The binder covered a largely hydrophobic surface of a sulfotransferase domain-containing protein from Bruchini, made up of a β-strand, a neighbouring helix and the surrounding loops. All structures and outcomes described here were computed rather than measured, and experiments might show different effects.

Target sequence: MTENLVAVKGTKVSKPYLDYLDEFYNFPVRDQDVWICGYPKSGTTWTQEMVWMIMNNLDVEGAKEDIHFRVPFIELSWNNRSEKKDMPEPFRDSFGFIKKKYESGPVCMKTHLSWALLPSEIQENLKKPKAQHGPRKWCG

Starting binder, an 87-residue miniprotein: MRIIVIYPGGNFKEAIERFDKKMEKIEKGKKLSREEIIEIAREFLEDIIEFFQSPEYDEEDYEEAQKFQNKRIKKRFLKIIKLLKKQ

The predicted pose of the binder on its target:
Amino acid sequence: MTENLVAVKGTKVSKPYLDYLDEFYNFPVRDQDVWICGYPKSGTTWTQEMVWMIMNNLDVEGAKEDIHFRVPFIELSWNNRSEKKDMPEPFRDSFGFIKKKYESGPVCMKTHLSWALLPSEIQENLKKPKAQHGPRKWCG
Amino acid sequence: MRIIVIYPGGNFKEAIERFDKKMEKIEKGKKLSREEIIEIAREFLEDIIEFFQSPEYDEEDYEEAQKFQNKRIKKRFLKIIKLLKKQ
């Protein structure tokens, strides 16, 4: 998979992503939703749990559901699709799952995609986080 | 539009201080309704969202910075959960 990287808007992505990126770039951005954007393996799992819980009025019983159903991972199904064909929908067709959740209310979702690949409405309405070089004093 | 760009290595000092000050009043023995606890949690989230959107770390330092800040945020969220159990 990594040997099949292609450049899109100044960042490298896996080649199968090309099937989805145009639609994603034009994907509607709604005021009620929460987009959790972070680097891979950045420890976003706890952040996802916290954000979902607060959005859902601290529903501890609902929090027992698998995180992929509560905070779908946008590009999860864009790679390794044959390996995921028999899995539940958030794994088999993550983007399709999000589209269905859009019909039901606010959605909390996660992506590791770079800023340049996010929906154009996000890029137009928010400042890009600065490229991080150099030290910043840790709070605390 | 409520978009969180989460770089957990951001500077959360102000958000944590606001939360800790609020919790200090509560720890003086006040009981809170479920609705009050939810509002505290929502205020904490809104403060965190404001600070997530301004990270200034390079990718090589990012992982350790994230672990440190995630631990501090996690600690405060666990306090909120503990309040639910006390009611």

In the starting model, the binder's first strand paired with the target's strand at Trp35 and Cys37. Its second and third helices lay against target Trp46, Met50, Val51, Met53, Ile54 and Leu58. Each design was made from the incumbent, the best design to that point, and compared with it.

The Y57L+D58S variant was predicted to engage the target less strongly than the incumbent did. Neither binder loop position made steady contact before or after. The pose shifted, however, and binder Ile6 and Ile48 lost their packing on target Ile36 and Met50, suggesting an indirect cost that new contacts elsewhere did not repay.

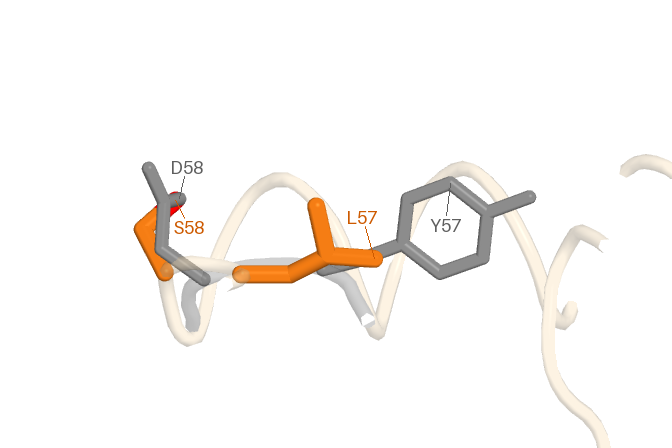
Y57L+D58S, with the old binder laid onto the new pose, old side chains in gray and new ones in orange; target residues, blue in close-ups, are too distant to be drawn here. In every panel, a dashed line is a polar contact in that particular model; the text counts only contacts that most of the models share.

With R34W+L45T, predicted affinity fell sharply, and the binder could not be placed reliably. Binder Arg34 had hydrogen-bonded to the backbone of target Asn57, and binder Leu45 had packed against target Val51 and Ile54. A small, polar threonine plausibly suited that hydrophobic patch poorly, but neither mutation was tested alone.

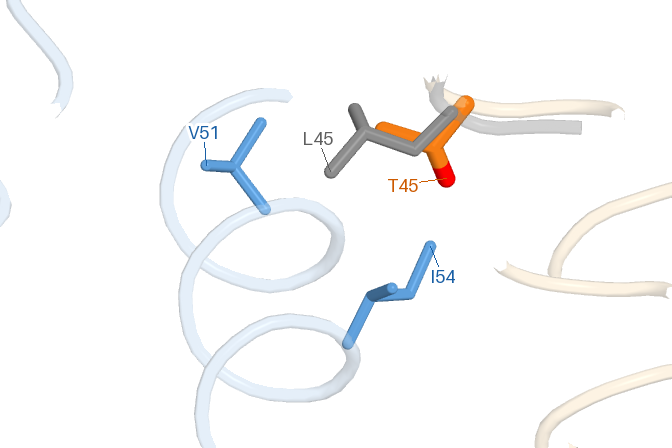
L45T laid onto the earlier design's pose, with target Val51 and Ile54.

In silico, E59D+R72K looked like a large downgrade. Neither position, both in the binder's third helix, had made steady contact. Asp59 now packed against and hydrogen-bonded to target Tyr39, while Lys72 remained unengaged. The binder shifted and its Ile6 left target Ile36, but these contacts did not readily explain so large a loss.

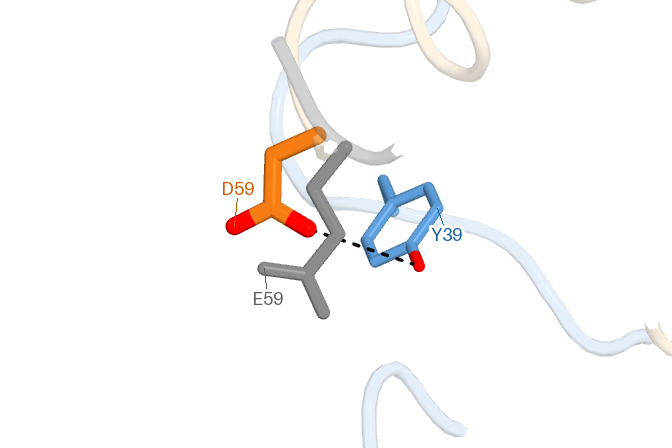
E59D beside target Tyr39, with the old binder laid onto the new pose.

The L84Y variant was predicted to bind more strongly than the incumbent, and replaced it. Near the end of the binder's third helix, tyrosine packed on target Leu58 as leucine had, and its broad ring may have covered that side chain better. The pose shifted, and binder Arg34 lost its hydrogen bond to target Asn57, which was evidently dispensable here.

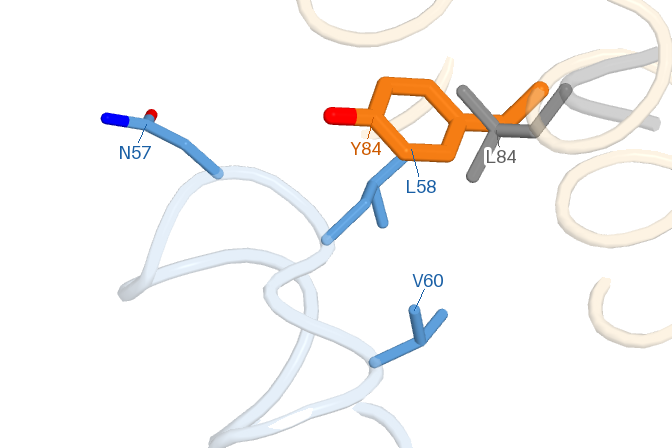
L84Y with target Asn57, Leu58 and Val60.

For I81A, computed affinity dropped far below that of the incumbent. Ile81, in the same binder helix, had only grazed target Met53 and Leu58; alanine brushed these and Val60. The binder moved, and its Arg42 lost a hydrogen bond to target Asn57. The bulk of isoleucine may have supported the binder's helices more than it served the interface directly.

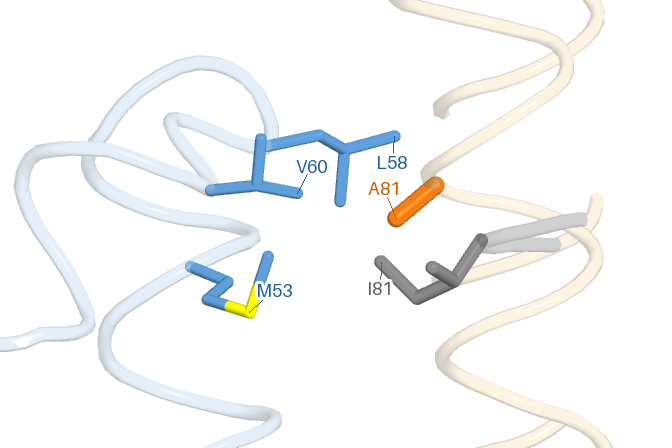
I81A with target Met53, Leu58 and Val60.

Modelling marked I4V+F52D as a large step backward. In the binder's strand, Val4 kept the backbone pairing with target Trp35 and Cys37 but packed on target Ile36 instead of Val34. Binder loop position 52 made no steady contact as either residue. Replacing an aromatic ring with a charge could have disturbed the fold, although the two mutations could not be separated.

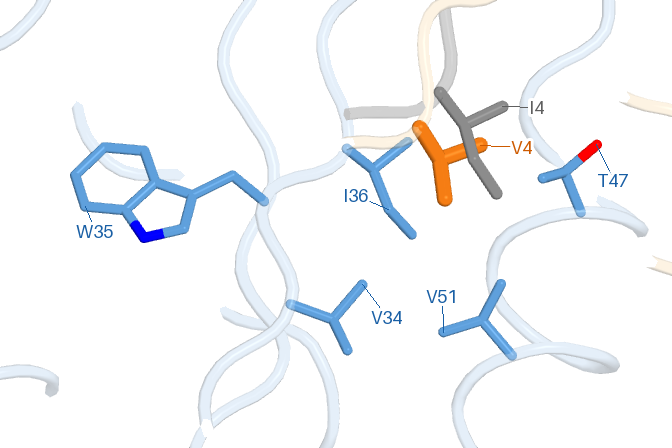
I4V with target Val34, Trp35, Ile36, Thr47 and Val51.

The V5P+I49V variant was expected to hold the target less tightly than the incumbent did. Binder position 5 exchanged packing on target Trp138 for Trp115 as the pose moved, and position 49, in the second helix, lost a faint contact with target Val34. Proline lacks a backbone amide hydrogen and generally fits strands poorly, which may have contributed.

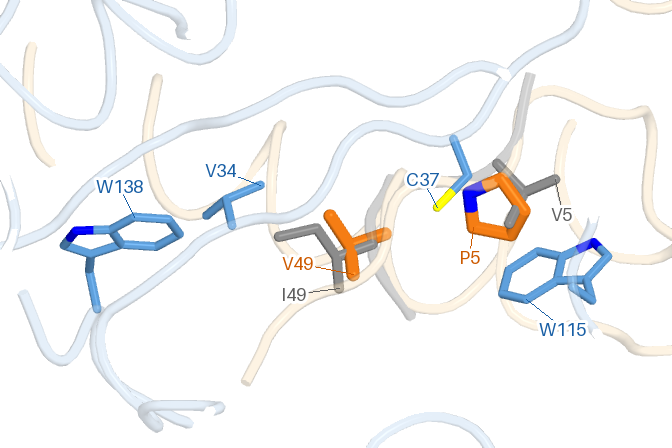
V5P+I49V with target Val34, Cys37, Trp115 and Trp138.

With I4F, predicted affinity roughly matched that of the incumbent. Binder Ile4 had packed on target Val34 and paired with the target's strand. In a shifted pose, Phe4 lost those interactions and lay against target Trp35, Ile122 and Leu126. The new hydrophobic packing apparently offset the lost backbone bonds.

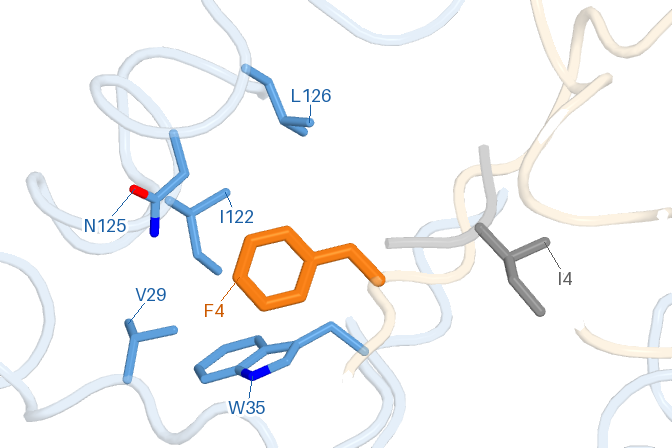
I4F with target Val29, Trp35, Ile122, Asn125 and Leu126, the old binder laid onto the new pose.

F52M registered as a downgrade in the calculations. Methionine reached target Thr47, whereas the binder's phenylalanine had had no steady partner. Meanwhile, binder Tyr7 lost its packing on target Tyr39, and binder Arg42 its hydrogen bond to target Asn57. Phe52 may therefore have helped position other parts of the binder.

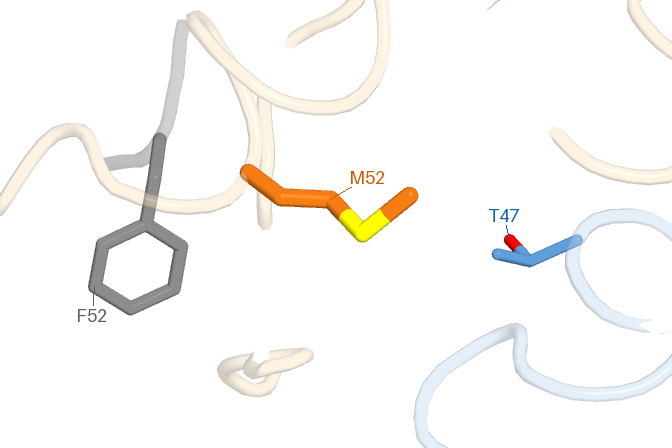
F52M beside target Thr47, with the old binder laid onto the new pose.

The E56P variant was predicted to engage the target about as strongly as the incumbent did. Neither residue at this binder loop position made steady contact, and the loop seemed to accommodate proline. Binder Tyr62 gained packing on target Tyr39 as the pose shifted, while the start of the binder chain lost some contacts.

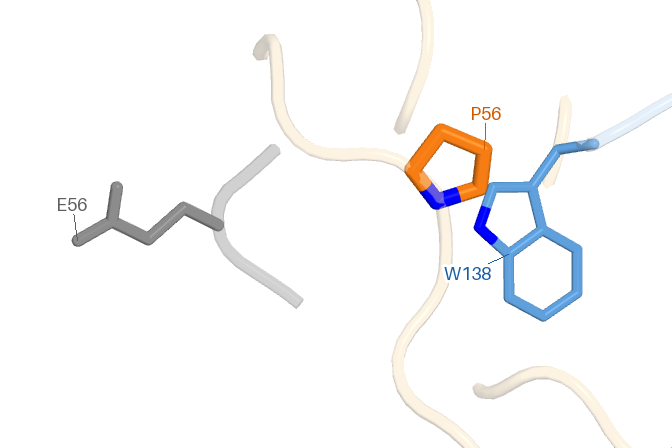
E56P and target Trp138, with the old binder laid onto the new pose.

For F52W+F77M, modelled affinity decreased steeply. Binder Phe77, in the third helix, had packed against target Trp46, Met50 and Met53, of which methionine retained only Met50. Binder Trp52 found no steady partner. Losing the ring at position 77 may have mattered, but so may replacing Phe52, which had already been costly on its own.

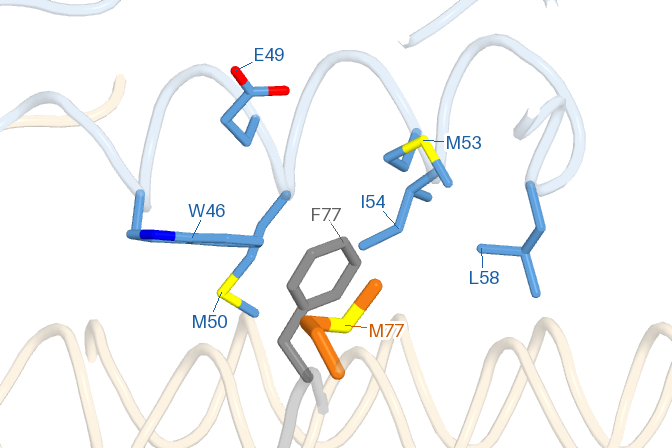
F77M with target Trp46, Met50, Met53 and Ile54.

Assessed computationally, Y62N was a severe downgrade and yielded no dependable pose. Tyr62, in the binder's third helix, had touched target Tyr39 and Ser42 in the starting model but had no steady contact in the incumbent. Lost contacts thus did not explain the result; the ring may have stabilized the binder itself.

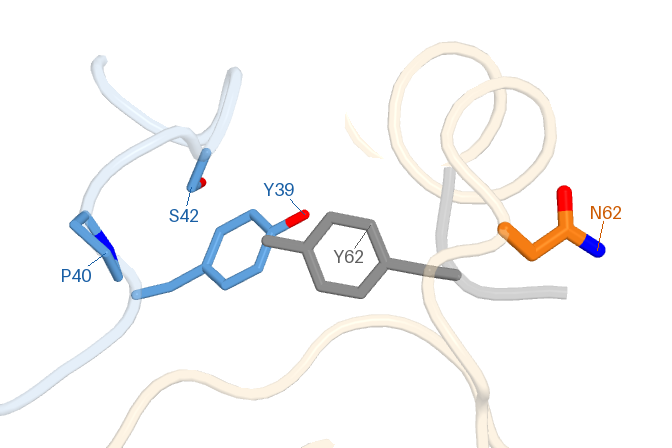
Y62N with target Tyr39, Pro40 and Ser42.

The F77Y variant was predicted to bind about as well as the incumbent. The binder's tyrosine stayed on target Met50 and Met53 but no longer packed on Trp46. An aromatic ring seemed to suit these flexible methionines with or without a hydroxyl group.

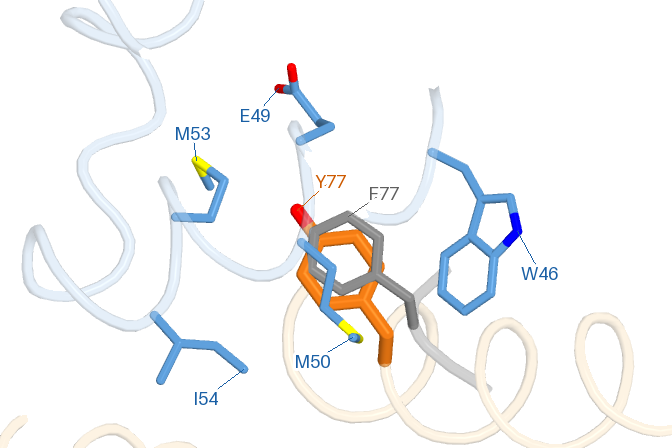
F77Y with target Trp46, Met50, Met53 and Ile54.

With I6H, computed affinity was essentially unchanged. In the binder's strand, histidine kept isoleucine's packing on target Thr44 and Thr47 and added Gly43, but lost the backbone bond to target Cys37. The partly polar threonines may explain why a polar ring was tolerated.

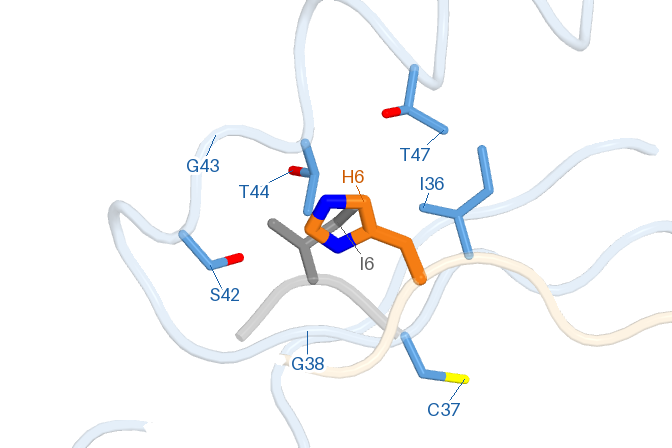
I6H with target Cys37, Gly43, Thr44 and Thr47.

In the model, L78M made little difference. Leu78, in the binder's third helix, had packed on target Trp46, whereas methionine made no steady contact. Binder Val5 also left target Trp138 as the pose shifted, so neither contact appeared essential.

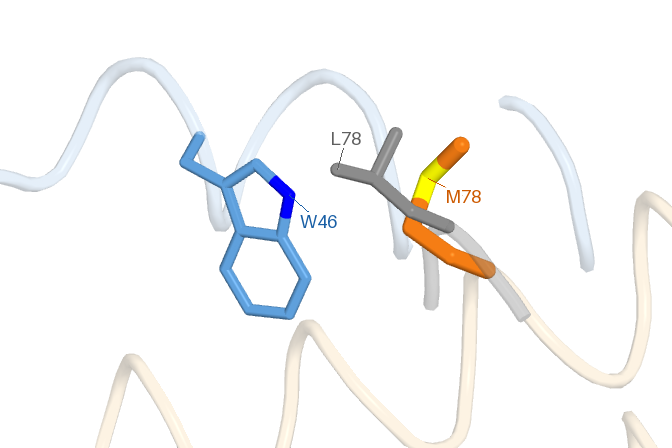
L78M beside target Trp46.

The I3V+E46D variant was predicted to engage the target more strongly than the incumbent did, and was carried forward. In the binder's strand, Ile3 had packed on target Trp35, Cys37 and Trp115; Val3 kept Trp35 and otherwise met Ile122 and Leu126. Position 46, in the binder's second helix, had no steady contact either way, and binder Arg42 lost its packing on target Ile54. Valine may have fitted the hydrophobic site better, but the gain could be credited only to the pair.

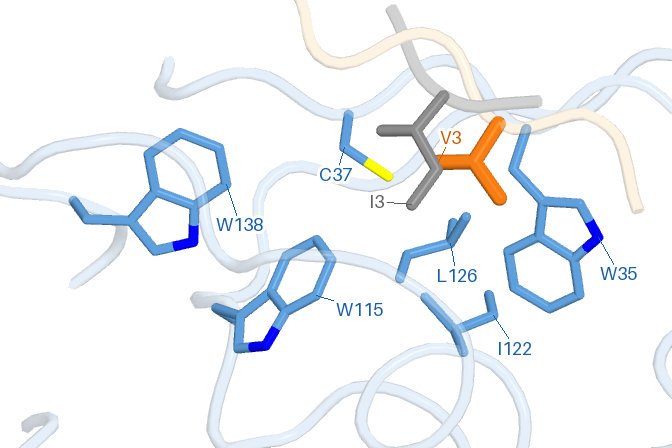
I3V with target Trp35, Cys37, Trp115, Ile122, Leu126 and Trp138.

The best design overall carried I3V+E46D+L84Y. It was predicted to bind far better than the starting binder, with a confidently modelled interface.

Final binder: MRVIVIYPGGNFKEAIERFDKKMEKIEKGKKLSREEIIEIAREFLDDIIEFFQSPEYDEEDYEEAQKFQNKRIKKRFLKIIKLYKKQ

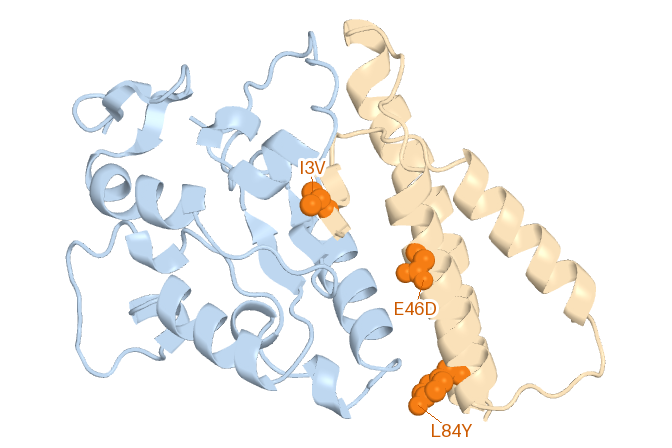
The whole final complex, with the target in pale blue, the binder in pale orange and side chains differing from the start as orange spheres.

Taken together, the predictions favored a binder strand paired with target Trp35 and Cys37 and lined with hydrophobic side chains: Val3 against target Trp35, Ile122 and Leu126, isoleucine or phenylalanine at position 4, and Val5 against target Pro129 and Trp138. Binder position 6, beside the target's threonines, accepted isoleucine or histidine. On the helices, they favored binder Leu45 against target Val51 and Ile54, phenylalanine or tyrosine at position 77 over target Met50 and Met53, and Tyr84 on target Leu58.

The predictions disfavored replacing binder Phe52, or substituting small residues at Tyr62 and Ile81, although these had little or no steady target contact when mutated. Proline in the strand, threonine at position 45 and the loop pair Y57L+D58S also seemed best avoided, though all were tested only in combination. A new contact did not by itself signal better predicted binding; the better designs preserved the hydrophobic face and the residues that probably held it in shape.